Researcher: An arginine on a strand of bacterial 1,4-alpha-glucan branching enzyme sits within the site facing our 88-residue helical minibinder.

The target sequence is: MSQSQTTTNHDEIRKWAEERQGRPAVVRTKGEGGILRIDFGEPEEAFDPIDWDEFFRIFDENDLAFLYQAKTSDGKSSRFNKFVERDRKG

The starting binder is: NNGGVSPKDARIIKAILRQVVDEFEFEFKKSPLARHVRRLRELIDAFSPRMLRALLNFYLSPEVAGLSPEALLKAMLARAEEIARRNQ

In silico complex, binder last:
């Protein structure tokens, strides 16, 4: 919609995150296949910091897309983001 | 397996859900929805490992993919309330 956007473009995702002081991270549970997070603010022990190259390798390998907003409804910089599956081909 | 969620995994899942709530809090800080965010956090903090897994699975599911922040918050809160009711 006009407020939310979806992208698979790595530069768009990195720029959005870095403008908000977000750092790439991964969370691993039993069953492997990490869950990607963008870590804002206080360090979280459960989240493993990784570099952007590793982040995007996982992102592409898992066929993810990035759902995000630039602004909140009242015009502030938004932190809303979510990783979703890319649309299936076929 | 009763939920099949180890204590370590439950702690990690709770950390993910708390971060999601932190992002909602940032999004809705001056909104009437701030009380929805506070309620969701209260539920997550009290959830058992099984309840945490159920809520995370809902968050990651296609059912809520693509929802706006407001719609997602409301959906997650509604689901968390249902989970709490069912699993006293």
């Amino acid at each position: 919609m006009s407020q939310s956007q979806t992208t698979t473009n790595h530069d768009e995702i990195r720029k959005w995150a870095e403008e908000r002081q977000g750092r790439p991270a991964v969370v691993r549970t039993k069953g492997e296949g990490g869950i990607l997070r963008i870590d804002f603010g206080e360090p979280e022990e459960a989240f493993d910091p990784i570099d952007w190259d590793e982040f995007f390798r996982i992102f592409d390998e898992n066929d993810l897309a990035f759902l995000y907003q630039a602004k909140t409804s009242d015009g502030k910089s938004s932190r809303f983001n979510k990783f979703v599956e890319r649309d299936r081909k076929g | 397996n009763n939920g099949g969620v180890s204590p370590k995994d439950a702690r990690i899942i709770k950390a993910i859900l708390r971060q999601v709530v932190d992002e909602f809090e940032f999004e809705f800080k001056k909104s009437p929805l701030a009380r929805h965010v506070r309620r969701l956090r209260e539920l997550i903090d009290a959830f058992s490992p099984r309840m945490l897994r159920a809520l995370l699975n809902f968050y990651l599911s296609p059912e809520v993919a693509g929802l706006s922040p407001e719609a997602l918050l409301k959906a997650m809160l509604a689901r968390a309330e249902e989970i709490a009711r069912r699993n006293q």

Modeller: That is target R37, which meets Q19 and E23 on binder helix 1. All structures and binding effects here are computed rather than measured. Each candidate is compared with the parent sequence, the best design so far.

Researcher: On binder helix 3, Y59 rests against target K82 and hydrogen-bonds to it through its backbone, while L60 has no steady partner. Would Y59F with L60Y bind more weakly or more strongly?

Modeller: More weakly, the predictions suggest. F59 keeps both contacts and Y60 reaches target I35 and R37, but binder L72 leaves K82. Neither edit can be blamed alone.

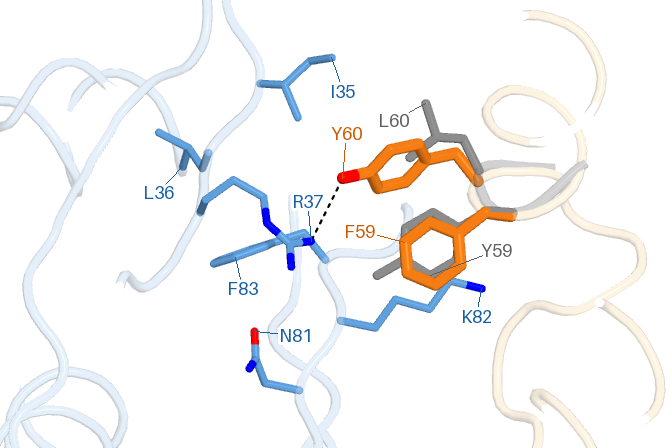
Y59F and L60Y near target I35, R37 and K82, with old side chains gray, new ones orange and target residues blue. Throughout, dashed lines are the polar contacts of just the one model drawn; a bond that most other predictions lack is treated as absent in the text.

Researcher: N57 on helix 3 has no lasting contact, and binder loop residue S68 grazes target S4 and F80. Is N57R with S68G likely to hurt?

Modeller: No, it is predicted to help, and both edits enter the parent sequence. R57 forms a salt bridge with target E32, while G68 stays peripheral. Charge pairing plausibly contributes, though the edits are not separated.

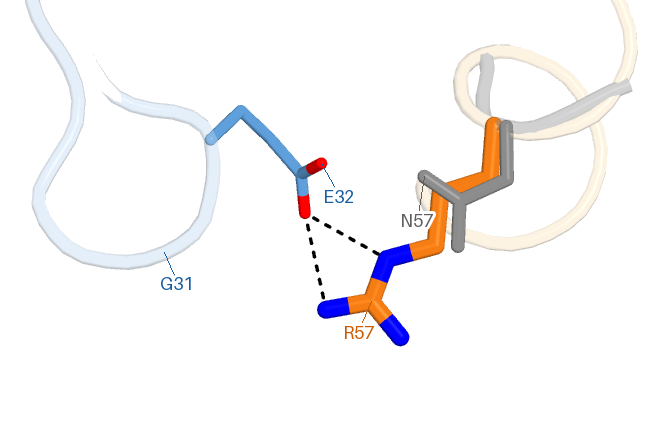
N57R beside target G31 and E32.

Researcher: On helix 1, A15 lies against target E44 and F24 brushes target F80. How does A15Y with F24W rank against the parent sequence?

Modeller: The parent sequence is predicted to bind more strongly. W24 still only brushes F80. Y15 hydrogen-bonds to E44 and reaches target A46 and F47, but binder Q19 loses target R37, I38 and F47. The added bulk may displace that glutamine.

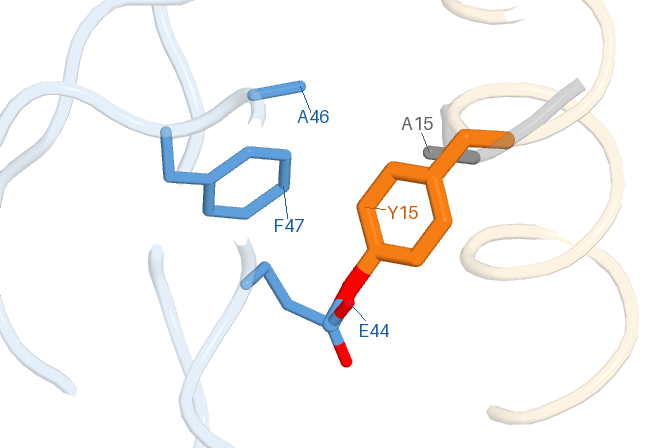
A15Y beside target E44, A46 and F47.

Researcher: E27 on helix 1 hydrogen-bonds to target Q69 and S78 and touches T72. Would I regret ordering E27V?

Modeller: Not really; predicted binding is about unchanged, and the parent sequence stays. Valine contacts target T72 and F80, and binder F24 settles against F80, so nonpolar packing may offset the lost hydrogen bonds.

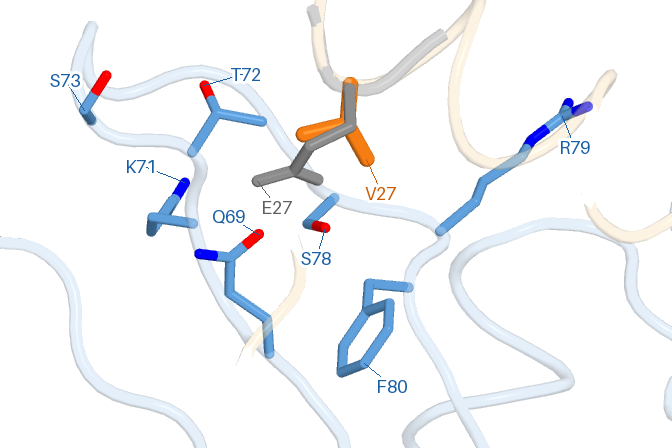
E27V among target Q69, T72, S78 and F80.

Researcher: P69 on helix 4 sits against target Q69 and F80. What happens with P69Q?

Modeller: Predicted binding weakens. The glutamine keeps only F80, and helix 1 contacts shift, with binder E27 trading target Q69 for S73. A longer, flexible side chain may fit this spot poorly.

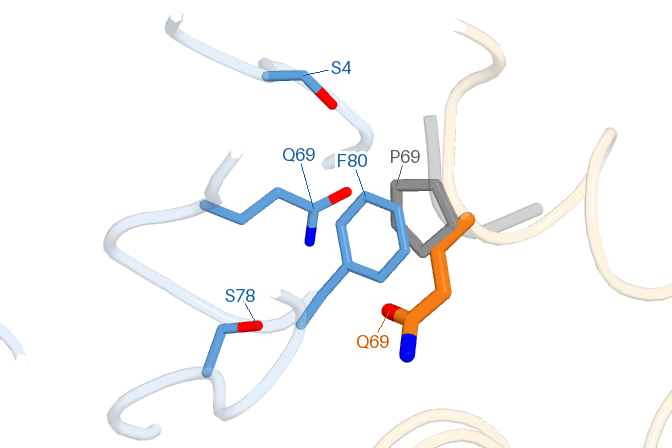
P69Q near target Q69 and F80.

Researcher: F26 on helix 1 leans on target R79. Summarise the consequence of F26N.

Modeller: Enhanced binding is predicted, so it joins the parent sequence. Asparagine keeps the R79 contact and hydrogen-bonds to the backbone of target S77, while binder E23 also reaches R79. This target loop seems to suit an amide that can pair with its backbone.

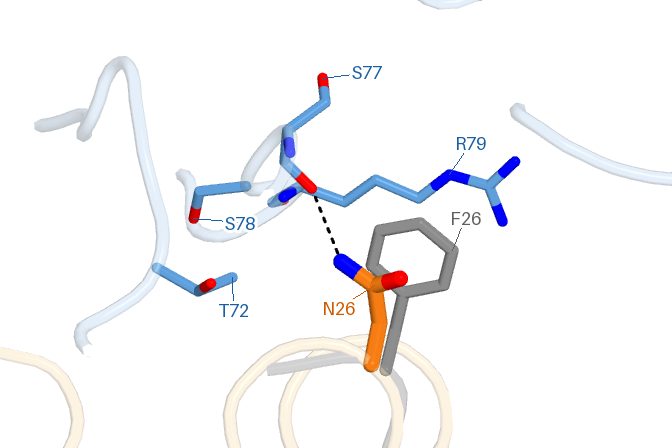
F26N beside target S77 and R79.

Researcher: Binder Q19 hydrogen-bonds to target R37 and the I38 backbone, and touches F47. Binder Y59 now bonds to R37 as well as K82. Would Q19W with Y59L be weaker or stronger?

Modeller: Far weaker, by prediction. No reliable bound arrangement emerges, so there are no new contacts to interpret. Removing two partners of R37 together is a possible cause.

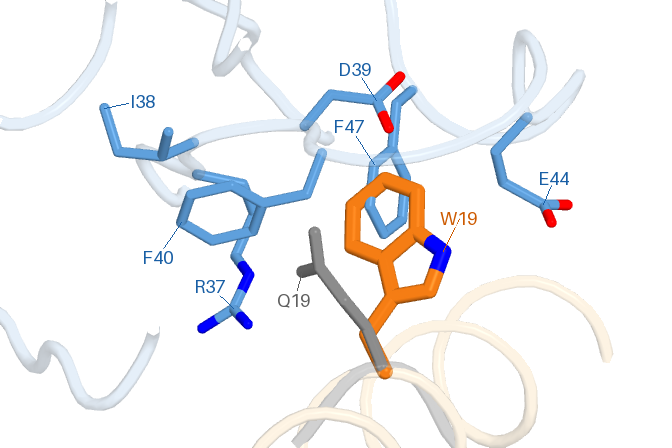
Q19W laid onto the earlier design's pose, near target R37, I38 and F47.

Researcher: Binder E23 forms a salt bridge with target R37 and touches F40 and R79. Is E23I likely to hurt alongside Y59I, which replaces the tyrosine contacting R37 and K82?

Modeller: Yes, it is expected to hurt. I23 lies against target F40, R79 and F80, while I59 keeps only the backbone bond to K82. Neither isoleucine side chain can bond to R37, which probably outweighs the added packing, though their shares are unknown.

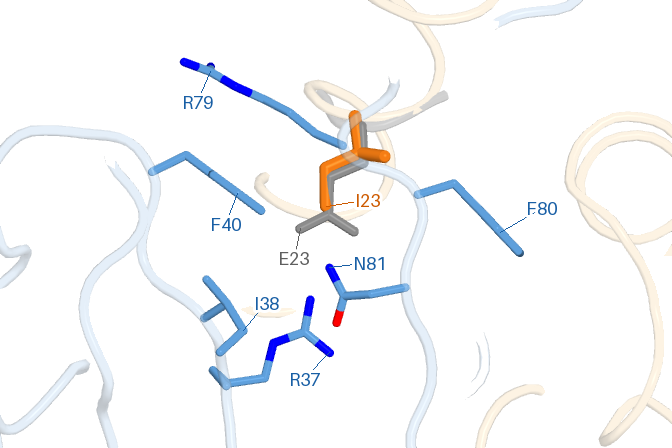
E23I among target R37, F40, R79 and F80.

Researcher: Binder loop residue L67 skims the target's own L67 and F80, and binder P69 rests on target Q69 and F80. Rank L67V with P69R against the parent sequence.

Modeller: The parent sequence is predicted to bind far more strongly, and this candidate cannot be placed with confidence. A long side chain at binder position 69 would be a liability consistent with P69Q, but L67V may contribute.

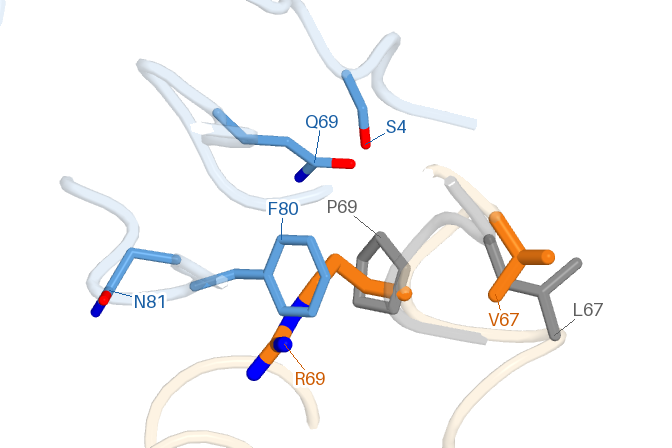
P69R and L67V laid onto the earlier design's pose, near target Q69 and F80.

Researcher: I12 on helix 1 contacts target V27, T29 and A46. Would I regret ordering I12A?

Modeller: No, modelled binding improves, and the edit carries forward. Alanine hardly reaches those residues, but binder D9 gains a hydrogen bond to the target G31 backbone, and binder I16 meets target I35. A smaller side chain may let the helix seat better.

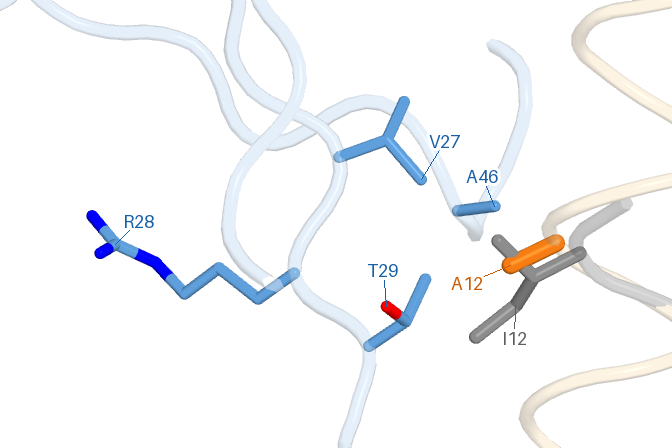
I12A beside target V27, T29 and A46.

Researcher: Binder E27 still bonds to target Q69 and S78 and touches T72. What happens with E27S?

Modeller: Predicted binding is roughly unchanged, so the parent sequence stands. Serine scarcely reaches those partners, and binder N26 moves its bond from the backbone of target S77 to that of R79. As with valine, the glutamate's bonds appear dispensable.

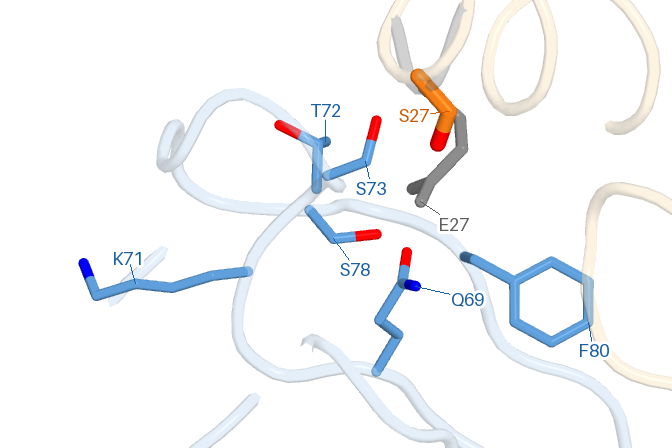
E27S near target Q69, T72 and S78.

Researcher: Summarise the consequence of P69A, replacing the proline that lies against target Q69 and F80.

Modeller: Essentially unaltered binding is predicted, and proline stays. Alanine keeps the F80 contact and hydrogen-bonds to target Q69 through its backbone. Compactness may matter more here than the proline ring.

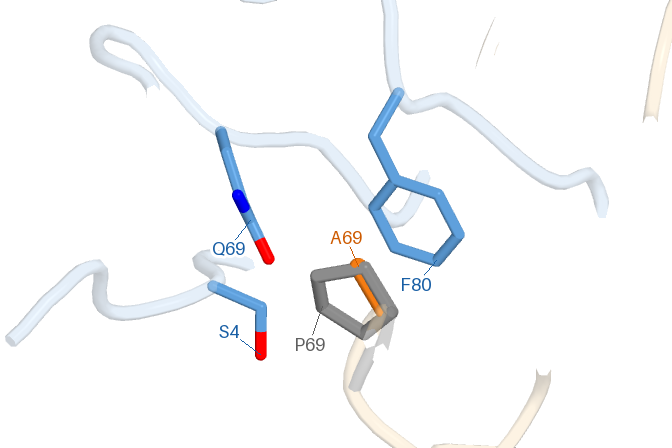
P69A near target S4, Q69 and F80.

Researcher: On helix 1, I13 grazes target E32, while Q19 engages target R37, I38 and F47. Would I13G with Q19F be weaker or stronger?

Modeller: Much weaker, the predictions indicate, with no dependable placement on the target. Phenylalanine cannot supply glutamine's hydrogen bonds, and glycine can destabilise a helix, so either edit could be responsible.

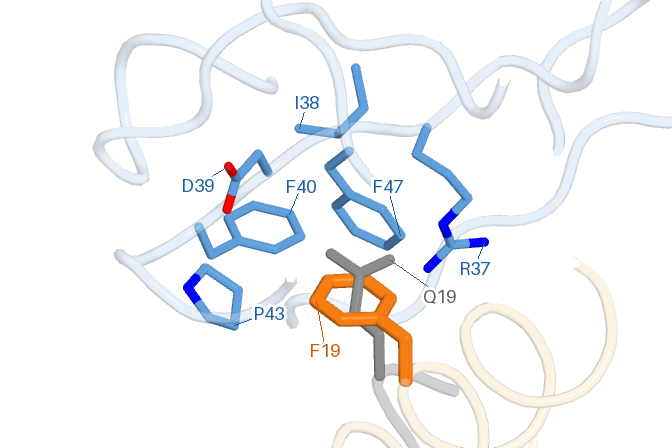
Q19F beside target R37, I38 and F47.

Researcher: Binder F24 now rests against target F80. Is F24L likely to hurt?

Modeller: No, the modelled interaction stays about the same, and F24 is retained. Leucine also contacts F80, suggesting that a nonpolar side chain can serve without being aromatic.

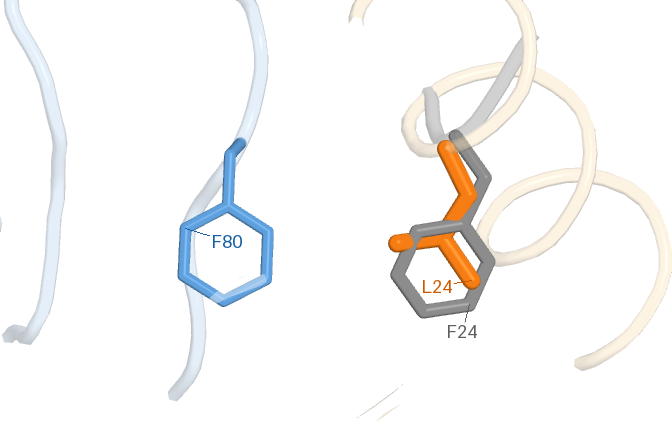
F24L beside target F80.

Researcher: Binder L67 makes only glancing contact with target L67 and F80. How does L67A rank against the parent sequence?

Modeller: They look equivalent in predicted binding, so leucine remains. Alanine is just as marginal, and this loop side chain probably adds little to the interface.

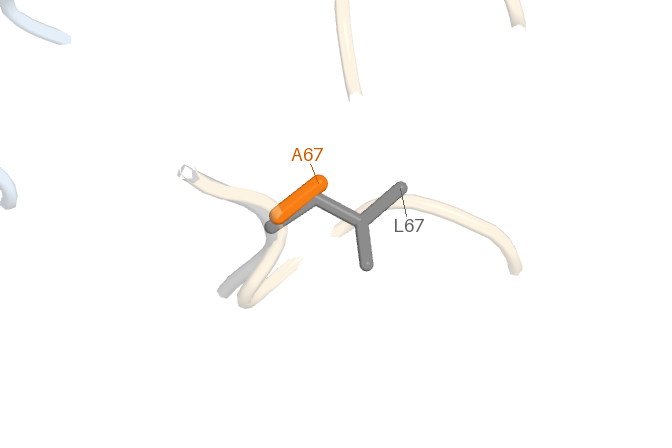
L67A, with no target residue close enough to be drawn.

Researcher: Binder R57 lies along target E32 and forms a salt bridge with it. Would I regret ordering R57H?

Modeller: Not really; computed binding is about level, and arginine stays. Histidine touches E32 and hydrogen-bonds to it, so a polar partner may suffice without a full charge.

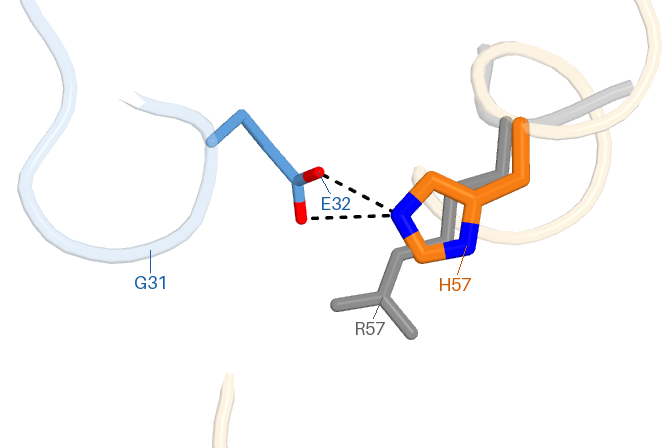
R57H beside target G31 and E32.

Researcher: Which design comes out best overall?

Modeller: The one carrying N57R, S68G, F26N and I12A. It is predicted to bind far better than the start, with a confidently modelled interface.

Its sequence is: NNGGVSPKDARAIKAILRQVVDEFENEFKKSPLARHVRRLRELIDAFSPRMLRALLRFYLSPEVAGLGPEALLKAMLARAEEIARRNQ

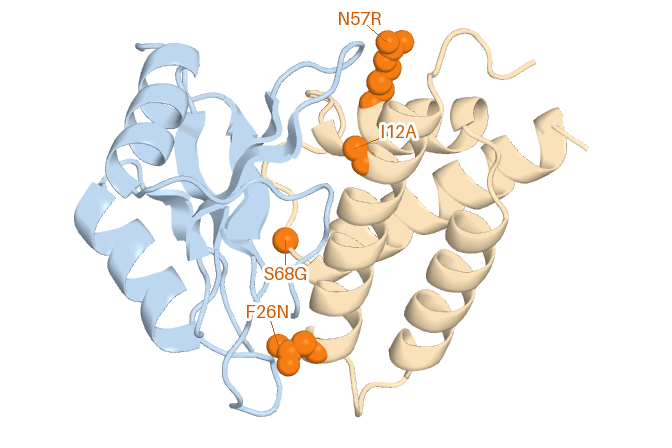
The final complex, with the target pale blue, the binder pale orange and side chains that differ from the start as orange spheres.

Researcher: What does this target want from a binder?

Modeller: The predictions favor polar partners around target R37: an amide at binder position 19, an acid at 23 and tyrosine at 59. Every candidate replacing these fares worse, although each carries two edits. Around them, binder D9 bonds to a target loop's backbone, I16 covers target V27 and I35, and binder F24 and L72 supply nonpolar contact with target F80.

They also favor small residues at binder positions 12 and 69, asparagine at 26, and probably arginine or histidine at 57, facing target E32. Binder position 24 tolerates leucine, 27 valine or serine, and 67 alanine. They argue against long side chains at 69, nonpolar replacements for the partners of R37, and possibly bulk at 15, where new contacts coincide with the loss of those made by Q19.